Student: The site on this target, a putative thioredoxin from Segatella buccae, features a tryptophan just ahead of a pair of closely spaced cysteines. Our binder is a nanobody, numbered sequentially along its chain.

The target sequence is: MTGKWILGLAALSLVCTTACSRKGTTAGPQGGDTATSVADTATAAAPDTASGHVTELSTALFKQRVNDYESHPGKWVFKGDKPAVIDFYATWCKPCMMLAPVVESIAAEYGDKVDFYKVDIDREPELARIFKIDAIPLLLFVPKNGEPRPYTGGQDRASVVKMLKSVM

The starting design is: QVQLVESGGALVQPGGSLRLSCAASGFTVSLYSIRWYRQAPGKEREWVAGMGLIAFVTSYEDSVKGRFTISRDDARNTVYLQMNSLKPEDTAVYYCNVGDKTDYWGQGTQVTVSS

A model of the two together, with the target as the first chain:
């Protein structure tokens, strides 16, 4: 059973200044997206890249790199050597998709000092349950020492970097 | 015969509430992520809310957060959008969309918020 944490995912004031406008694209019978149309190295290059990039986590890889919550129930035991940022997202979440390039940009600058991860909550439902994630996007800032800090505040680069520096 | 039918749009006064329905037939709605979009006259269709395969994980566009709630009734194969504290800027045609593909749309339902 999960621990008694702590990851109060509740509701800090979310200030998302997203002006998401979508072009009038109508879903038609023009499907036919091929895997090749996104043939940019989504494959074997998915090995663990620590620097400058955001690494996708499965539940298994999360336990290996971040926290094995089964080994220490109710207790946060961070396994990383550097602070980390974890971006919890889903592909249907428009604000998540707008945040992703911001996090990639930050990861390119700070990747030598901070590990950057992302988790698709539809593919990793166990992680969503363990961390009681009920609203996305959610960034989890993980200091090297101490407990992780959920963040739902401003998603512009400056706001995210400010939080990042607080755990560095 | 895959079909999505939106309903429940109406004319309401500012501050009012509506519940939109999206009835699905020909497939099981709980197997897909679910989204609501809206399109005001002369504007592009914009994303309003989404719900993942885990029914308690949701996300909302900022201007509707705290006022709108997406939900699903699996027994009726129907998706809902509860809209409270409606404002004139919520006036639009509302569409539901299910799946991670863009090929399931209905005709939409008109919501008009006017005093």
């Amino acid at each position: 059973m999960t621990g008694k944490w702590i990851l109060g995912l509740a509701a800090l004031s979310l200030v998302c200044t997203t002006a998401c406008s979508r072009k009038g694209t109508t879903a038609g019978p023009q499907g036919g997206d091929t895997a090749t149309s996104v043939a940019d190295t989504a494959t074997a290059a998915a090995p663990d890249t620590a620097s400058g990039h955001v690494t996708e986590l499965s539940t298994a890889l999360f336990k290996q790199r971040v926290n094995d919550y089964e080994s220490h129930p109710g207790k946060w035991v961070f396994k990383g050597d550097k602070p980390a940022v974890i971006d919890f997202y889903a592909t249907w979440c428009k604000p998540c998709m707008m945040l992703a390039p911001v996090v990639e940009s930050i990861a390119a600058e700070y990747g030598d000092k901070v590990d950057f991860y992302k988790v698709d909550i539809d593919r990793e439902p166990e992680l969503a349950r363990i961390f009681k994630i009920d609203a996305i996007p959610l960034l989890l800032f993980v200091p090297k020492n101490g407990e992780p800090r959920p963040y739902t505040g401003g998603q512009d680069r400056a706001s995210v970097v400010k939080m990042l520096k607080s755990v560095m | 015969q895959v079909q999505l039918v939106e309903s429940g749009g109406a004319l309401v006064q500012p501050g009012g509430s509506l519940r939109l329905s999206c009835a699905a037939s020909g497939f099981t709605v709980s197997l897909y992520s679910i989204r609501w979009y809206r399109q005001a006259p002369g504007k592009e269709r914009e994303w309003v809310a989404g719900m993942g395969l885990i029914a308690f994980v949701t996300s909302y566009e900022d201007s509707v957060k705290g006022r709108f709630t997406i939900s699903r009734d699996d027994a009726r194969n129907t998706v809902y959008l509860q809209m409270n504290s409606l404002k004139p800027e919520d006036t639009a045609v509302y569409y539901c969309n299910v799946g991670d593909k863009t090929d399931y749309w209905g005709q939409g339902t008109q919501v008009t918020v006017s005093s």

How do we know what a substitution does?

Tutor: Every structure and every effect on binding here is computed, and none is measured. Each trial is compared with the parent, the best design so far.

Student: In the binder's CDR2, Met51 grazes the target's Trp92. Which direction does the predicted affinity move with M51Y?

Tutor: Sharply downward. The variant has no reliable docked position. A rigid aromatic ring may not fit where flexible methionine does, though so faint a contact explains little.

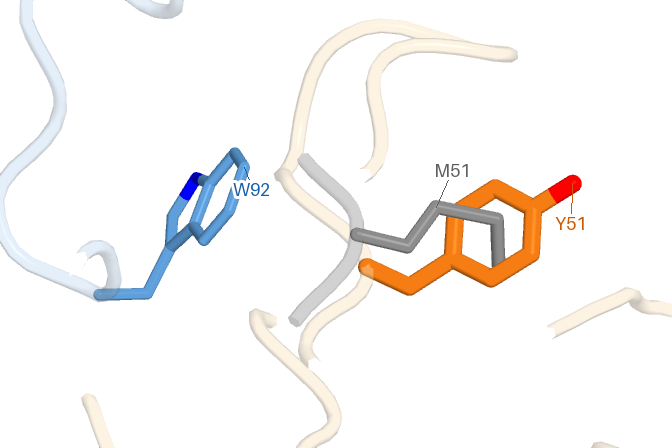
M51Y laid onto the parent's pose near Trp92, with the old side chain gray, the new one orange and the target blue. Dashes in these pictures mark polar contacts in a single prediction; the discussion ignores those that don't recur across predictions.

Student: Phe56, also in CDR2, rests against the target's Asp134. Would F56S be expected to raise or lower binding?

Tutor: Raise it, most likely. The binder shifts, and Ser56 only brushes Asp134. A large hydrophobic ring is a poor partner for a carboxylate, so removing it may let the loop settle. F56S joins the parent.

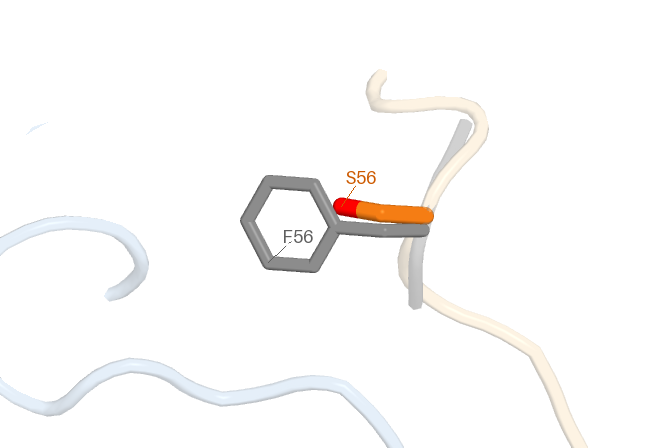
F56S, with the old binder laid onto the new pose and no target residue close enough to draw.

Student: Neither Leu31 in CDR1 nor Thr102 in CDR3 keeps steady contact with the target. Is the L31Y+T102G variant predicted to bind less well than the parent?

Tutor: No, better. The pose moves, but neither new residue makes a lasting contact, so the gain is unexplained and cannot be assigned to either one. Both are carried forward.

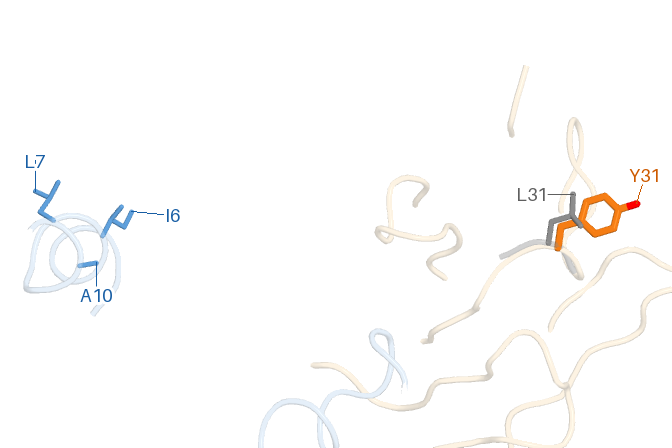
L31Y, with the target's Ile6, Leu7 and Ala10.

Student: In CDR2, Gly50 lightly touches Trp92, while Leu53 lies against the target's Asp122 and hydrogen-bonds to it through the backbone. Does G50A+L53I make this a weaker binder?

Tutor: Yes, much weaker in the prediction. Ala50 presses on Trp92 and Ile53 leaves the target. The binder's Thr58 gains a hydrogen bond to the Asp134 backbone, but its framework Trp47 loses one to the Trp92 backbone, and its Ser59 comes off Trp92. The added methyl may wedge the surfaces apart, although either substitution could be responsible.

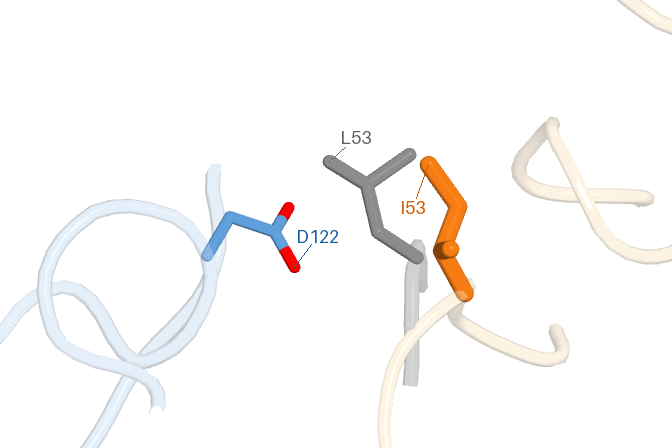
L53I, with the target's Asp122.

Student: The binder's Gly52 sits at the edge of contact with Trp92 and Asp122. Would G52Q make the binder better?

Tutor: Probably not; it looks far worse, and no convincing complex forms. Glycine has no side chain and permits unusual backbone angles, so glutamine could crowd the target or strain CDR2.

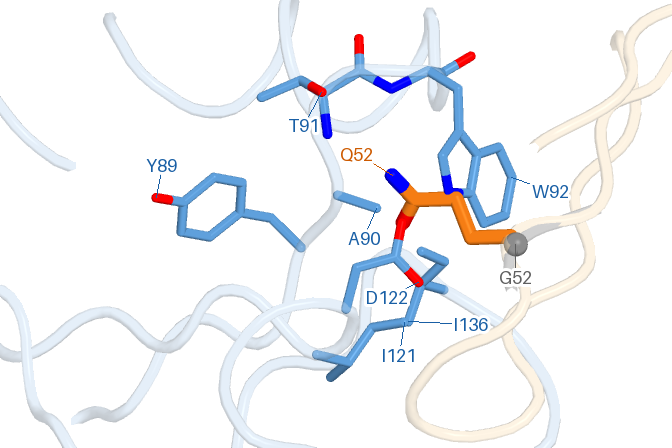
G52Q laid onto the parent's pose, with target residues including Trp92, Ile121, Asp122 and Ile136.

Student: The parent still has Leu53, with its contact and backbone hydrogen bond to Asp122. Which way does the computed affinity move with L53P?

Tutor: Upward. Proline has no backbone NH to donate, and Pro53 merely skims Asp122. In the shifted pose, however, the binder's Ile54 reaches the target's Ile121, and its Val57 reaches Ile133. Proline may shape the loop so that these hydrophobic contacts outweigh the lost bond. L53P is kept.

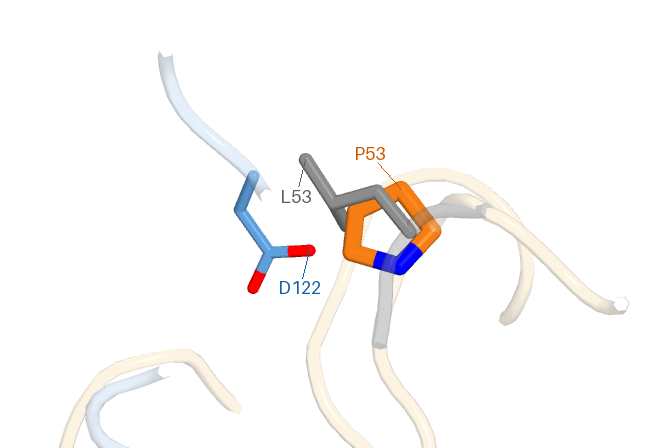
L53P near the target's Asp122, with the old binder laid onto the new pose.

Student: Back to Gly50 and its light touch on Trp92. Should we expect G50D to raise or lower binding?

Tutor: Lower it, most likely, and by a lot. The model cannot place this binder with confidence. Aspartate brings bulk and charge beside the tryptophan ring, where there may be room for neither.

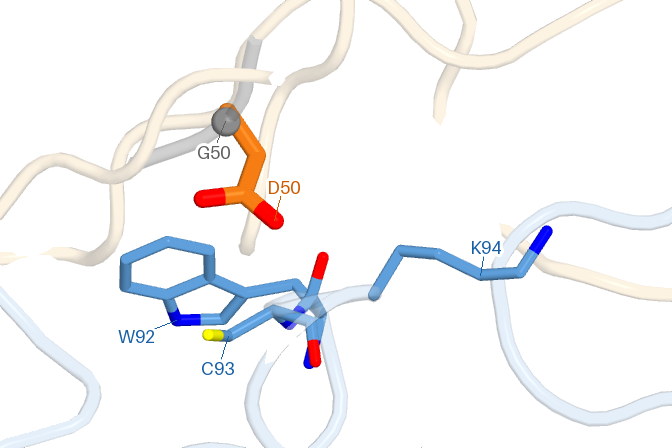
G50D laid onto the parent's pose, with the target's Trp92, Cys93 and Lys94.

Student: Ser56 now brushes the target's Ile133 and Asp134. Does the S56A variant bind less well in the model?

Tutor: No, about as well. Ala56 still brushes Asp134. As the pose adjusts, Val57 trades Trp92 for the target's Ala135, Thr58 gains a hydrogen bond to the Asp134 backbone, and Ile54 loses Ile121. The serine hydroxyl seems dispensable, but with no gain the parent keeps Ser56.

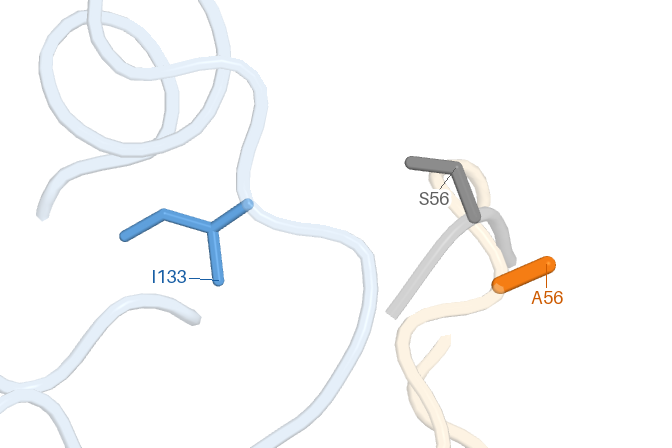
S56A, with the target's Ile133.

Student: Arg35 in CDR1 lies against Trp92, which Gly50 just touches. Does R35K+G50S weaken binding?

Tutor: Yes, the prediction is far weaker, with no dependable pose. Lysine keeps the charge but lacks arginine's flat guanidinium group, which suits an aromatic ring, and serine adds bulk. This trial cannot separate those effects.

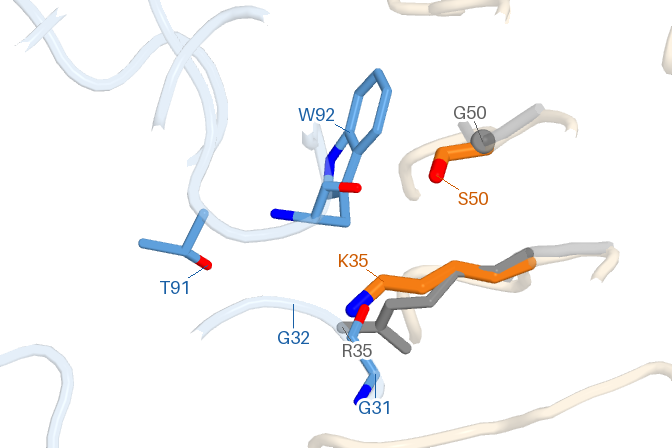
R35K+G50S laid onto the parent's pose, with target residues including Thr91 and Trp92.

Student: Would G50S alone, beside Trp92 with Arg35 intact, make the binder better?

Tutor: Probably not; it looks far worse, again without a credible complex. Serine is enough to cause such a drop, so we cannot blame Lys35 for the previous one. Even a small side chain seems too much at position 50.

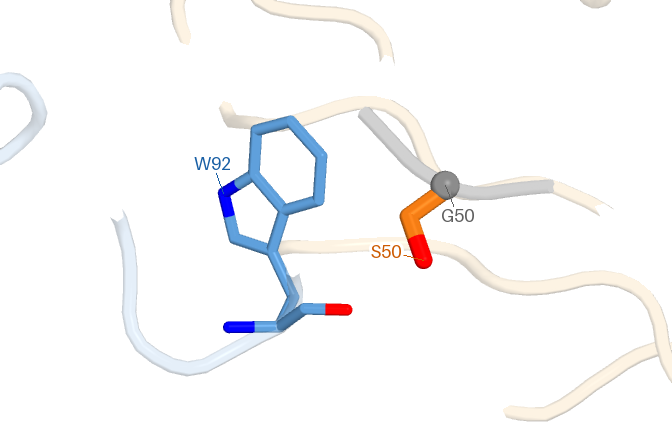
G50S laid onto the parent's pose, with the target's Trp92.

Student: Where does the predicted affinity go with S56G, which removes the side chain brushing Ile133 and Asp134?

Tutor: Nowhere; it stays about level, and the parent stands. Gly56 remains in faint contact with Asp134, while a shift separates Ile54 from Ile121. Serine, alanine and glycine fare alike, which suggests the earlier gain comes from shedding phenylalanine's bulk.

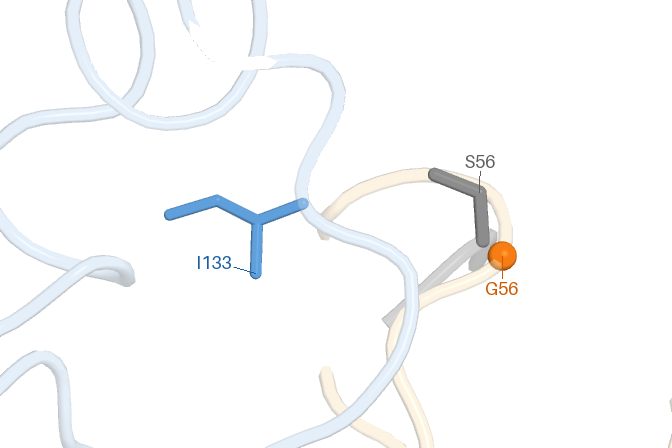
S56G, with the target's Ile133.

Student: Pro53 skims Asp122, and Ile54 nestles against the target's Ile121 and Pro125. Would P53R+I54L be expected to raise or lower binding?

Tutor: Neither; it would likely leave binding about unchanged. Arg53 only grazes Asp122, despite their opposite charges. Leu54 has no steady contact, and Val57 loses Ile133 as the pose moves. The contacts do not explain why binding holds up, and they caution against treating those hydrophobic pairings as essential. Neither substitution is kept.

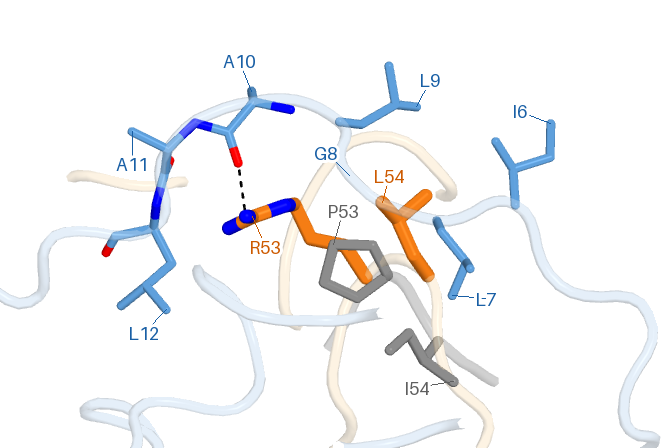
P53R+I54L, with the old binder laid onto the new pose and the target's stretch from Ile6 to Leu12.

Student: What about G52I, at the glycine bordering Trp92 and Asp122? Is that variant predicted to bind less well?

Tutor: Yes, far less well, and it finds no trustworthy pose. Polar glutamine and hydrophobic isoleucine both do badly here, which points to limited space or a backbone that needs glycine.

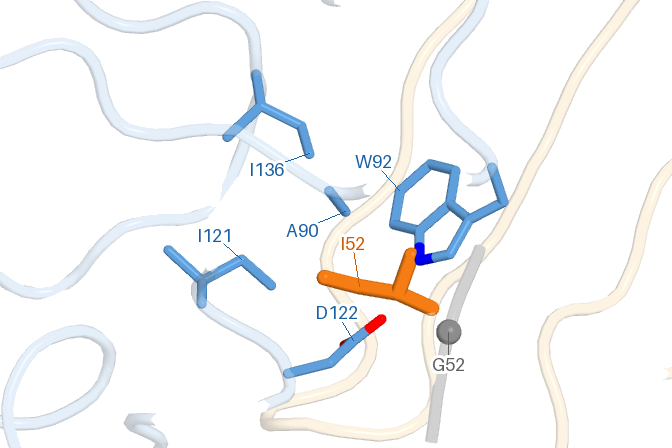
G52I laid onto the parent's pose, with target residues including Trp92, Ile121, Asp122 and Ile136.

Student: Arg35 rests on Trp92, and Thr58 in CDR2 forms backbone-to-backbone hydrogen bonds with the target's Asp134 and Ile136. Does R35D+T58N make a weaker binder?

Tutor: Yes, much weaker as modelled. Asn58 preserves the backbone bonds, but Asp35 hardly reaches Trp92. The pose shifts, Trp47 loses its hydrogen bond to Trp92, and Ile54 leaves Ile121. Replacing a long cation with a short anion beside the ring is a plausible cause, though neither substitution is tested alone.

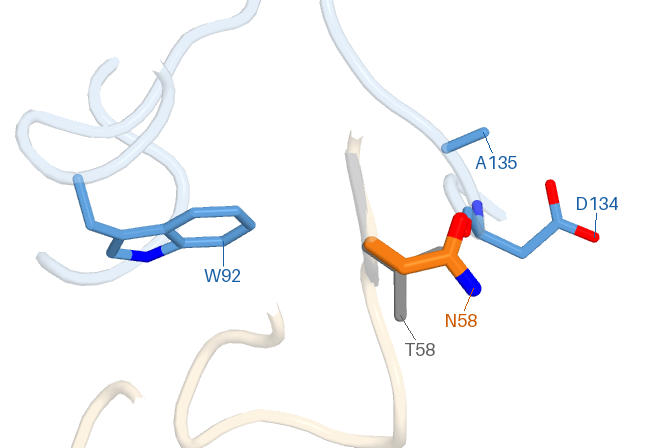
T58N, with the target's Trp92, Asp134 and Ala135.

Student: Gly50 and Gly52 both touch Trp92 lightly, and Gly52 also borders Asp122. Would G50I+G52V improve the binder?

Tutor: Probably not; it looks far worse, with no reliable docking. The shares cannot be separated, but branched side chains would plausibly crowd both positions, in keeping with the other substitutions there.

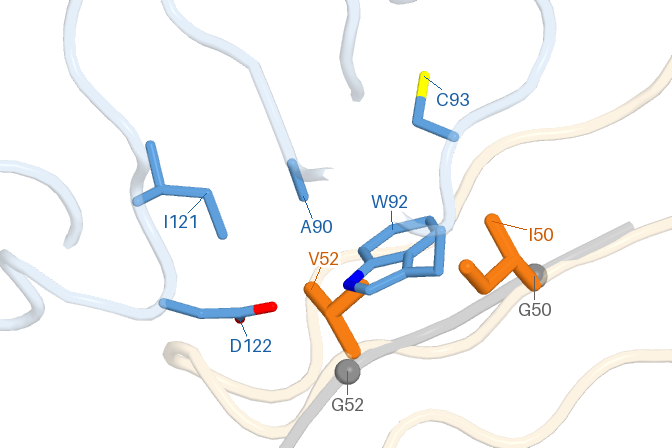
G50I+G52V laid onto the parent's pose, with target residues including Trp92, Cys93, Ile121 and Asp122.

Student: Which design comes out best overall?

Tutor: The one carrying L31Y+L53P+F56S+T102G. It is predicted to bind far better than the starting design, and its modelled interface is confident.

Its sequence is: QVQLVESGGALVQPGGSLRLSCAASGFTVSYYSIRWYRQAPGKEREWVAGMGPIASVTSYEDSVKGRFTISRDDARNTVYLQMNSLKPEDTAVYYCNVGDKGDYWGQGTQVTVSS

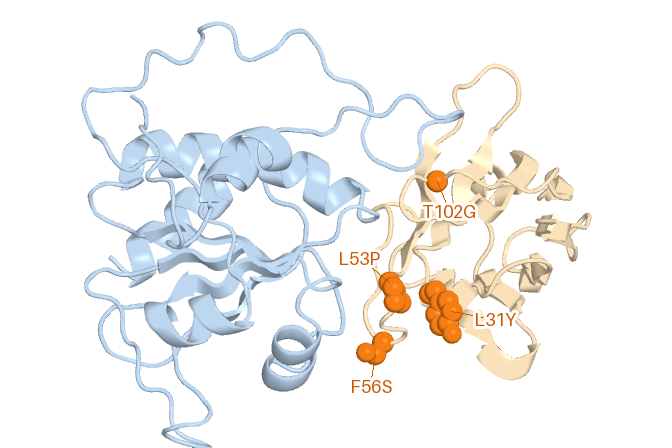
The final complex, with the target pale blue, the binder pale orange and the side chains that differ from the start as orange spheres.

Student: So what does this target want from a binder?

Tutor: The predictions favor a close fit around its Trp92. The binder's Ser33, Arg35, Val57 and Ser59 surround that residue, while Trp47 hydrogen-bonds to its backbone and covers Cys93, Lys94 and Pro95. Alongside, Thr58 pairs backbone to backbone with Asp134 and Ile136, and Ser59 also bonds to the Ile136 backbone. Hydrophobic side chains complete the interface, with Val57 against Ile121, Ile133 and Ile136, and Ile54 against Ile121 and Pro125. Of these positions, 54 seems tolerant of change, while 33, 47, 57 and 59 are untested.

In the binder's CDR2, the predictions favor glycine at 50 and 52, methionine over tyrosine at 51, proline over leucine at 53, and something small at 56. Tyr31 and Gly102 help as a pair, for no visible reason. Keeping Arg35 is prudent, though its role is never isolated. Avoid an aromatic ring at 56 and, above all, side chains on the glycines beside the target's Trp92.